# Tuning a minibinder against a Vibrio ParB/Srx family protein

The target is a ParB/Srx family N-terminal domain-containing protein from Vibrio, possibly a single domain of it: MQNHLIITDQERSDDVEIISVDKLREFYNPFSAWFELMGSPITKEEVFACIEAGEAELVFTELFTQADKFTEEQANKARKNHIKKIAYFVVNGFRDPIDVECLDSDDFRINDGNHRLCAAIILGYTHIKAYLGGFLDCAYEAELLTES

The starting design is a 93-residue minibinder: MYLYIPMSLKTLLFILVQAFRVFKRRNYPDDEPLTLHVWLDGDDMTIESQYGNVVKARRDGKGAVIEEIDMEEEDAKEFRELILEEVFKYFNN

Structure prediction before any mutation:
């Protein structure tokens, strides 16, 4: 079956919004953000183990592209690095807004801030700062935005 | 040209949309907003911009392959670099 979609770019607001973590989680799981790479979601237990081992660290995942298939060793290293980053934000906090793209009323993606959103969930935040792009009406319909 | 990306075709769509956004802002900043037409047919995806630039990709196991970047040569070179930048962000964001 062939599907035809039309995507029109929307202007982004520079305003920082305060969005509901629980409502965003109804449509997007940041612990699965790298699922294709790693084969399974990152667990809170893995993050806690990383913290207990004193291994929380802002680390950089190497780029693996082109003709090479992603190896199991590379996937395991990337998983460990993502866990370290999440652990780092749990331990040290963060201030920078995440960046959310609103694609449809039930389709939200993170342009930036998956690790921070994971950390917010672990820390029990009810809300998080975000820039919103795409179809902003979808954010209101999903109740990501709350009246203050 | 073949470029293997270790992500689902749906996730690659997101990456390509971001690359097209940056490309449009750099090359056509004063024009109408970006419009993309996307065709999904089984394992195949085709994306065409309002400028006639076309990217074709296909699912390959757990990943995806960009099979074609049909643009003027200098544009295709720039666009490939933008894809790699967005993939890097994805793996680090």
């Amino acid at each position: 079956m062939q599907n035809h979609l039309i995507i029109t770019d929307q202007e982004r607001s520079d305003d920082v919004e305060i969005i509901s973590v629980d409502k965003l989680r109804e449509f997007y799981n940041p612990f699965s953000a790298w699922f294709e790479l790693m084969g399974s979601p990152i667990t809170k237990e893995e993050v806690f183990a990383c913290i207990e081992a004193g291994e929380a660290e802002l680390v950089f995942t190497e780029l693996f592209t082109q003709a090479d298939k992603f190896t199991e060793e590379q996937a395991n290293k990337a998983r460990k690095n993502h866990i370290k980053k999440i652990a780092y934000f749990v331990v040290n906090g963060f201030r920078d807004p995440i960046d959310v793209e609103c694609l449809d009323s039930d389709d939200f993606r993170i342009n930036d801030g998956n690790h921070r959103l994971c950390a917010a969930i672990i820390l029990g935040y009810t809300h998080i700062k975000a820039y919103l792009g795409g179809f902003l009406d979808c954010a209101y319909e999903a109740e990501l935005l709350t009246e203050s | 040209m073949y470029l293997y990306i270790p992500m689902s075709l749906k996730t690659l769509l997101f990456i390509l949309v971001q690359a097209f956004r940056v490309f449009k802002r750099r090359n056509y900043p004063d024009d109408e907003p970006l419009t993309l037409h996307v065709w999904l047919d089984g394992d195949d995806m085709t994306i065409e911009s309002q400028y006639g630039n076309v990217v074709k990709a296909r699912r390959d196991g757990k990943g995806a392959v960009i099979e074609e970047i049909d643009m003027e040569e200098e544009d295709a070179k720039e666009f490939r670099e933008l894809i790699l930048e967005e993939v890097f962000k994805y793996f680090n964001n």

All structures and binding outcomes here come from computation, not from measurement.

The binder's second strand runs along the target's N-terminal strand, with Leu34, Leu36, Val38 and Leu40 forming backbone hydrogen bonds to target Asp9, Ile7, Leu5 and Asn3. Its first helix faces target Glu101, Arg109 and Asn111. The end of its second helix rests against target Trp34, Leu37 and Leu63, while its terminal Asn93 reaches target Gly113 to His115.

Each trial is compared with the baseline, the best design so far. Substitutions are always in the binder.

## Trial 1: Gln18Met/Leu36Ser/Arg80Ser

Gln18Met/Leu36Ser/Arg80Ser is predicted to be tolerated. Ser36 keeps the hydrogen bonding that Leu36 has with target Ile7, as a backbone interaction can survive a change of side chain. Met18, like the glutamine before it, only grazes target Asn111, and position 80 has no lasting target contact in either form. The starting design remains the baseline.

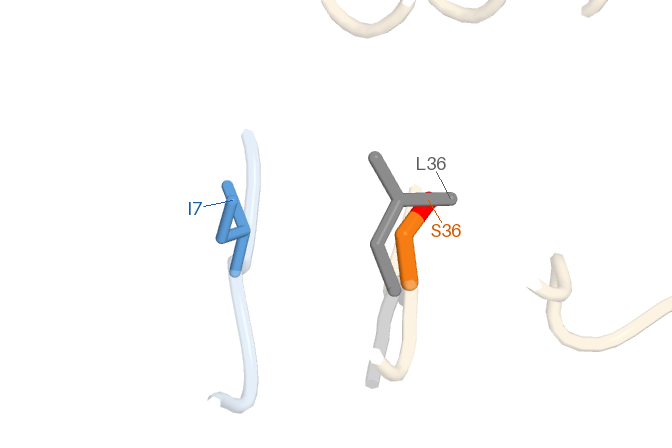
Leu36Ser beside target Ile7, with the old side chain gray, the new one orange and the target's residues blue. Each close-up shows one of several predicted models, with close polar atoms joined by dashes; the text follows the consensus of the predictions, so the two can differ.

## Trial 2: Leu3Ala/Tyr4Phe/Leu40Phe

With Leu3Ala/Tyr4Phe/Leu40Phe, predicted binding is essentially unchanged. In the first strand, Ala3 gives up the leucine's contact with target Gln66, while Phe4 settles against target Ala67, in a loop that the tyrosine only brushes. Phe40 preserves the backbone pairing with target Asn3 and adds contact with target Leu5. These small changes may offset one another, and none is kept.

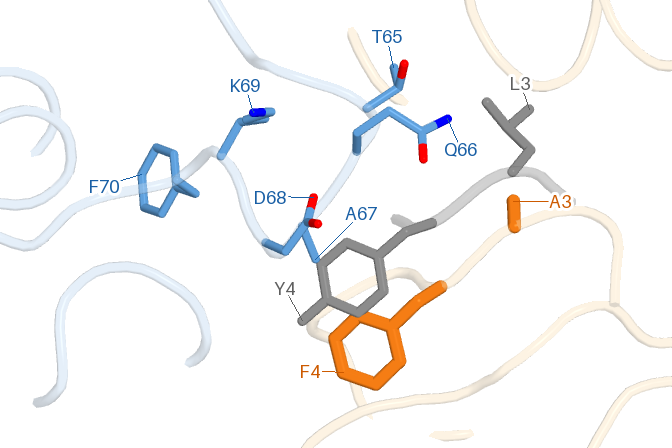
Tyr4Phe and Leu3Ala beside the target loop from Thr65 to Phe70.

## Trial 3: Phe14Tyr/Gln18Phe

Phe14Tyr/Gln18Phe has a neutral predicted effect. Phe14 lies against target Arg109 and Asn111, whereas Tyr14 contacts target Leu103 and Arg109. Phe18 now covers Arg109 and Asn111 of the target, which the glutamine hardly engages. Aromatic rings can stack well on arginine, but an extra ring on the first helix brings no evident benefit, so the baseline stands.

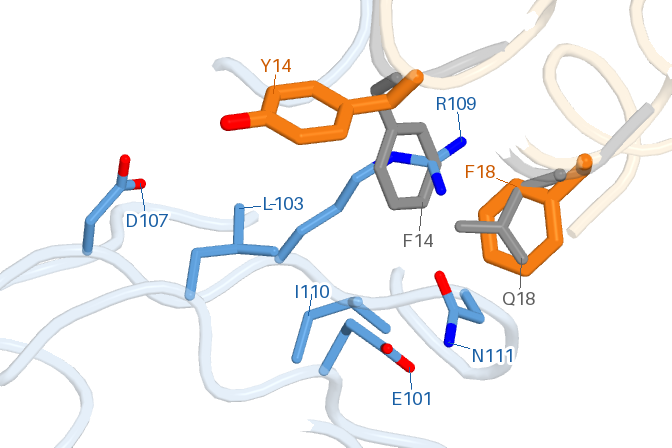
Phe14Tyr and Gln18Phe with target Glu101, Leu103, Arg109 and Asn111.

## Trial 4: Thr11Ile/Leu34Ser/Asn92His

Thr11Ile/Leu34Ser/Asn92His is predicted to destabilize the complex and is dropped. The variant cannot be placed reliably on the target, so only the old contacts offer clues. Thr11 skims target Glu36 and Arg109, and Leu34 bonds to target Asp9 through its backbone. Asn92, near the binder's C-terminus, hydrogen-bonds to the backbone of target Thr61 and to target Lys85. A bulkier histidine may not reproduce that geometry, although the other substitutions could contribute.

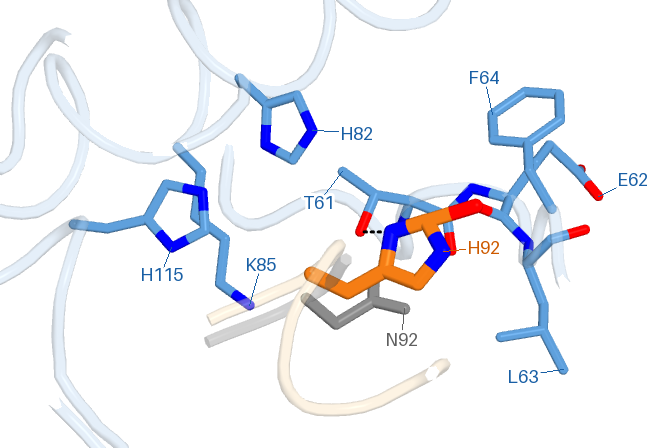
Asn92His among target residues including Thr61, His82 and Lys85.

## Trial 5: Lys10Arg/Leu34Pro

Lys10Arg/Leu34Pro leaves predicted binding about where it was. Arg10 forms a salt bridge with target Asp107 but, like the lysine, sits near the positive charge of target Arg109. Pro34 has no backbone NH to donate, and the hydrogen bond with target Asp9 disappears. Either the salt bridge compensates or this end of the strand pairing matters little. Neither substitution is carried forward.

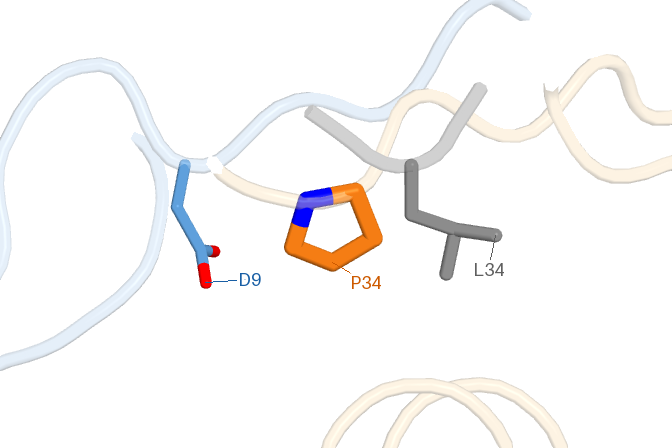
Leu34Pro next to target Asp9.

## Trial 6: Val38Ser/Asn92Leu

Val38Ser/Asn92Leu produces a large predicted loss, with no trustworthy binding arrangement to inspect. Val38 sits in the middle of the paired strand, opposite target Leu5, and serine is both less hydrophobic and less inclined to form a strand. Leu92 has no polar side chain to replace the asparagine's hydrogen bonds with target Thr61 and Lys85. Either change could be responsible, and the pair is discarded.

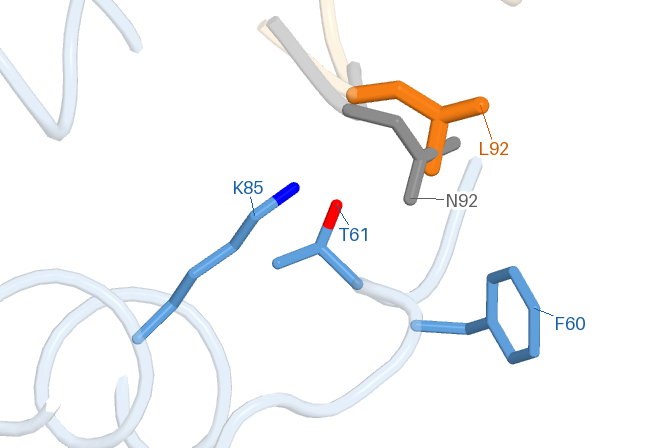
Asn92Leu with target Phe60, Thr61 and Lys85.

## Trial 7: Lys10Trp/Arg21Asn

Lys10Trp/Arg21Asn is predicted to be tolerated. Trp10 removes the positive charge near target Arg109 and leans on target Leu5. At position 21 in the same helix, the short, neutral asparagine loses the arginine's salt bridges with target Asp9 and Glu101. Exposed salt bridges often contribute little because water competes for the charges, though the tryptophan might also mask a cost. The baseline does not change.

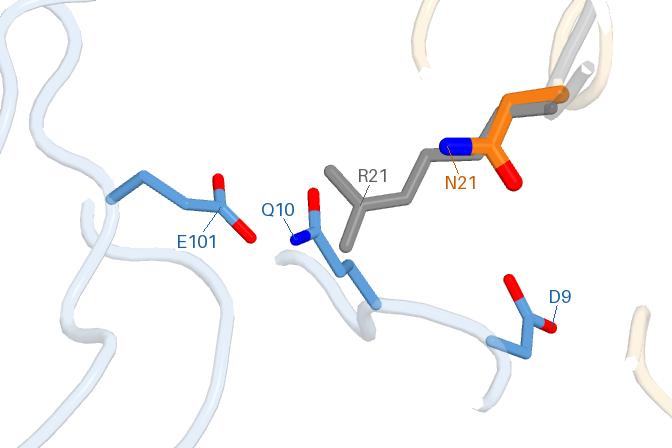
Arg21Asn with target Asp9, Gln10 and Glu101.

## Trial 8: Phe14Asn/Leu34Val

Phe14Asn/Leu34Val yields neither a predicted gain nor a loss. Asn14 still touches target Arg109 but no longer lies against target Asn111. Val34 retains the backbone bond to target Asp9 and also nestles against that residue. The result suggests that position 14 does not need an aromatic ring. The starting design stays as the baseline.

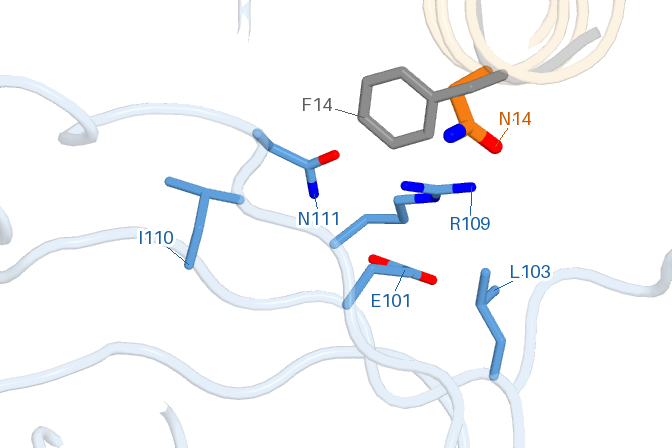
Phe14Asn facing target Glu101, Leu103, Arg109 and Asn111.

## Trial 9: Asp41Leu/Asp60Trp/Leu84Asn

Asp41Leu/Asp60Trp/Leu84Asn is predicted to be severely damaging and is rejected. No dependable model of the complex emerges, and the old contacts explain little: Asp41 lightly touches target Met1 and Gln2, Asp60 has no persistent partner, and Leu84 rests on target Thr65. Making two charged strand positions hydrophobic and a helix leucine polar may disturb the binder's own fold, but this is conjecture.

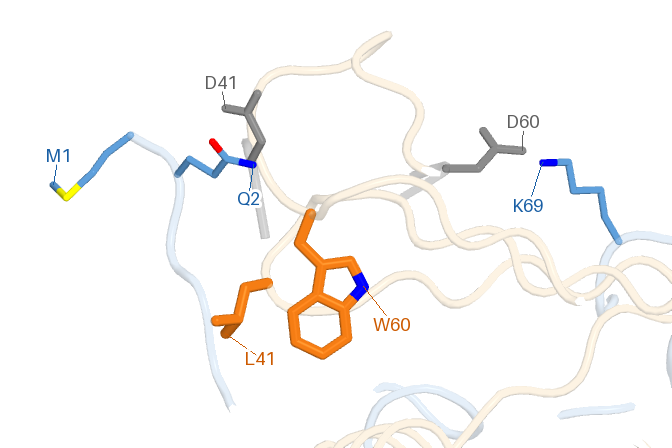
Asp41Leu and Asp60Trp with target Met1, Gln2 and Lys69, the variant being superimposed on the earlier design's pose.

## Trial 10: Phe14Ile/Asn92Ser

For Phe14Ile/Asn92Ser, predicted binding is weaker, and the binder's position on the target is uncertain. Isoleucine replaces the ring against target Arg109 and Asn111 with a branched side chain less suited to a helix. Serine is polar but may be too short to span target Thr61 and Lys85. Since position 14 accepts tyrosine and asparagine, while every variant lacking Asn92 fares worse, suspicion falls on position 92, though it is never changed alone. The pair is not kept.

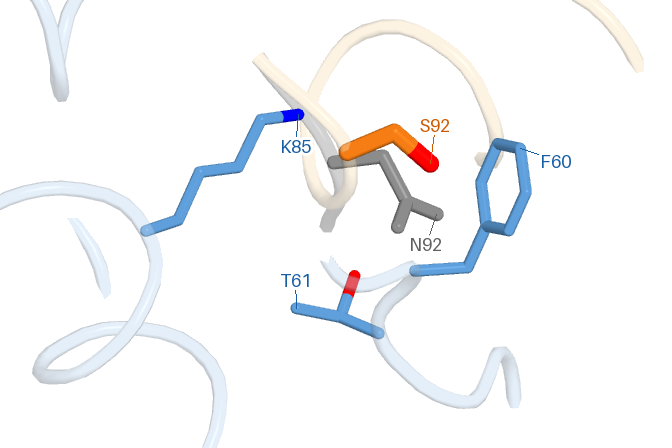
Asn92Ser beside target Phe60, Thr61 and Lys85.

## Trial 11: Tyr2Lys/Gly63Tyr

Tyr2Lys/Gly63Tyr is predicted to stabilize the complex greatly. Neither original residue has a sustained target contact. Tyr63, in the fifth strand, now lies against target Lys69 and Phe70 and hydrogen-bonds to the Phe70 backbone. Tyrosine suits such a loop, offering a ring for nonpolar surfaces and a hydroxyl for exposed backbone. Lys2 merely brushes target Gln66 and Ala67, so Tyr63 looks the likelier contributor, although the pair is not separated.

Elsewhere, binder Leu13 and Val38 gain contact with target Ile7, and Phe14 shifts from target Asn111 to Leu103. Arg21 loses its salt bridge with target Glu101. Both substitutions enter the new baseline.

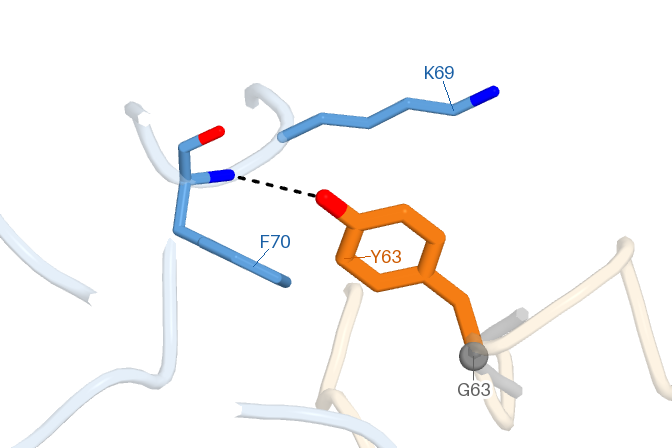
Gly63Tyr with target Lys69 and Phe70.

## Trial 12: Lys2Thr/Phe91Val

The predicted effect of Lys2Thr/Phe91Val is negative. Thr2 loses the lysine's faint contact with the target loop. In the baseline, Phe91 of the second helix fits against target Leu37 and Phe64; Val91 keeps the first of these but trades the second for target Thr61. Binder Pro6 also leaves target Leu37, and Leu13 and Val17 leave target Ile7. A valine probably fills this hydrophobic site less well, and the new hydrogen bonds that appear evidently do not compensate. Lys2 and Phe91 stay.

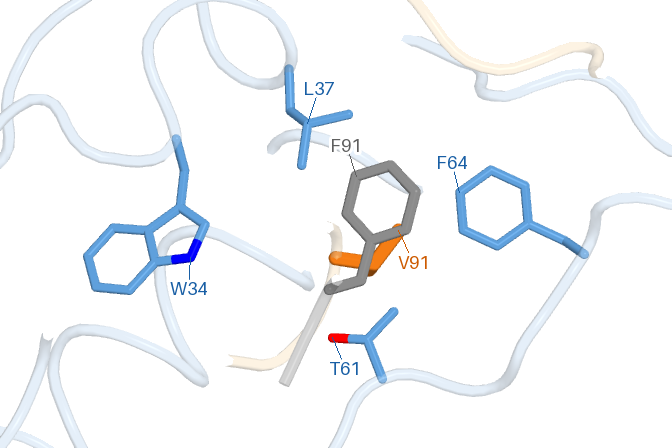
Phe91Val among target Trp34, Leu37, Thr61 and Phe64.

## Trial 13: Tyr4Glu/Lys10Asn

Tyr4Glu/Lys10Asn gives a predicted loss. Glu4 exchanges the tyrosine's contact with target Lys69 for hydrogen bonds to the backbone of target Thr65, Gln66 and Ala67. Asn10 forfeits the salt bridge that Lys10 makes with target Asp107 in this baseline. Binder Leu13 and Val38 also separate from target Ile7, and Phe14 from target Leu103. The added polar contacts may be poor compensation for the lost charge pair and hydrophobic packing. The baseline is retained.

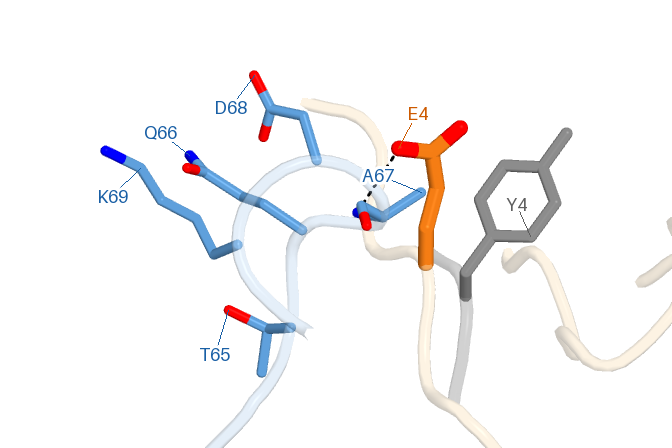
Tyr4Glu beside the target loop from Thr65 to Lys69.

## Trial 14: Tyr4Phe/Lys10Ile

Predicted binding is much weaker with Tyr4Phe/Lys10Ile, and no credible bound structure is obtained. Phe4 removes only a hydroxyl from the ring lying on target Lys69, while Ile10 cannot pair with target Asp107. The lost charge is a plausible cause, yet variants containing Phe4 or the uncharged Trp10 are tolerated on the starting design. Any requirement at these positions thus seems to depend on the surrounding sequence. Neither change is adopted.

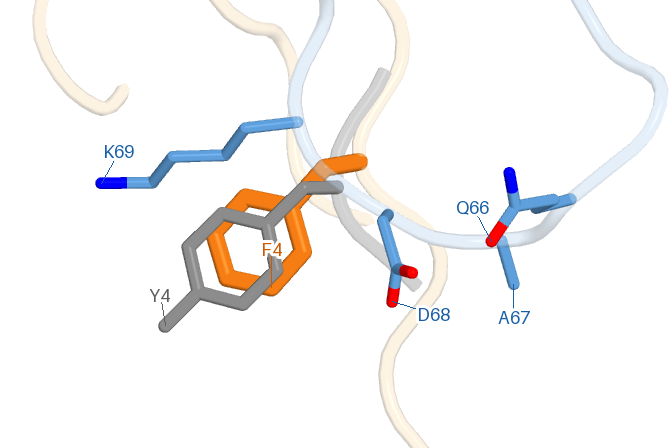
Tyr4Phe with target Gln66, Ala67, Asp68 and Lys69.

## Trial 15: Phe14Ala/His37Asn/Tyr90Phe

Phe14Ala/His37Asn/Tyr90Phe is predicted to be highly advantageous. Where Phe14 contacts target Leu103 and Arg109, Ala14 touches target Glu101 and Arg109 and hydrogen-bonds through its backbone to target Asn111. The small, helix-friendly side chain may let the first helix sit closer, and binder Lys10 now also lies against target Arg109.

Asn37 preserves the histidine's hydrogen bond and contact with target His4, while releasing target Ile6. Phe90 loses the tyrosine's hydrogen bond to the backbone of target Ala33 and instead presses against that residue, keeping its interactions with target Trp34. A nonpolar ring plausibly suits this patch. No substitution can be credited individually, and all three are carried forward.

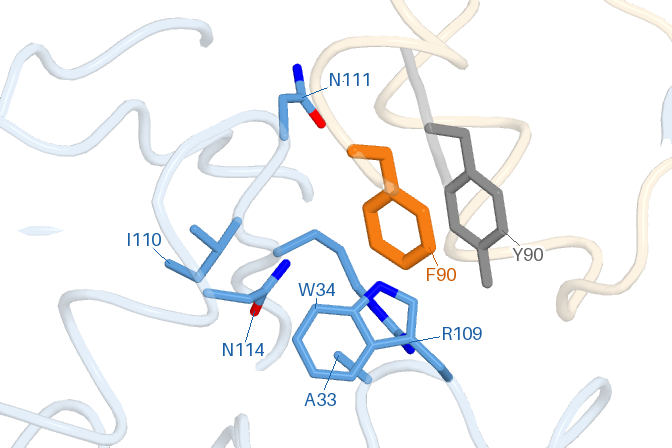
Tyr90Phe with target residues including Ala33, Trp34 and Asn114.

## The resulting design

The best design combines Tyr2Lys/Phe14Ala/His37Asn/Gly63Tyr/Tyr90Phe. Its predicted binding is far stronger than that of the starting design, and its interface is modelled with confidence.

Its sequence is: MKLYIPMSLKTLLAILVQAFRVFKRRNYPDDEPLTLNVWLDGDDMTIESQYGNVVKARRDGKYAVIEEIDMEEEDAKEFRELILEEVFKFFNN

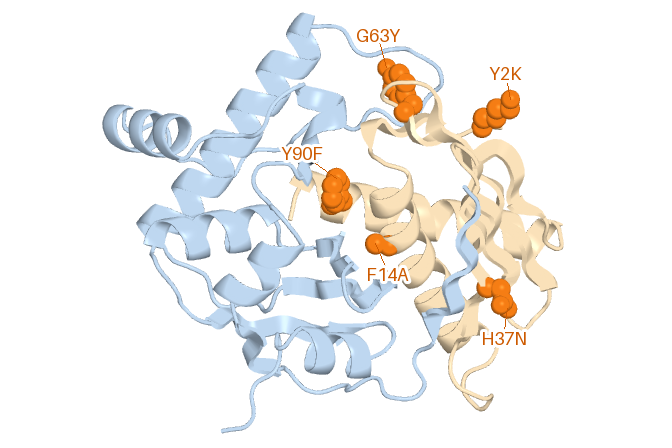
The whole final complex, with the target pale blue, the binder pale orange and the side chains that differ from the start as orange spheres.

## What this target wants from a binder

The predictions favor a binder strand, positions 36 to 40, paired with the target's N-terminal strand, with hydrophobic Leu13, Val17 and Val38 covering target Ile7. They also favor aromatic residues at the end of the second helix: Phe88, Phe90 and Phe91 together engage target Ala33, Trp34, Phe60 and Leu63. Beside them, Asn92 bonds to the backbone of target Thr61 and appears worth preserving.

The largest predicted gains come with combinations that place tyrosine at position 63 against target Phe70, or alanine at position 14 facing target Glu101, Arg109 and Asn111. Once Lys2 and Tyr63 are present, the predictions prefer keeping Tyr4 at the target loop and Lys10 near target Asp107. Extra aromatic bulk on the first helix brings no predicted benefit.

Changes to avoid include replacing Asn92, shrinking Phe91, and making Val38 or Leu84 polar. Each accompanies a predicted loss, though always together with other substitutions.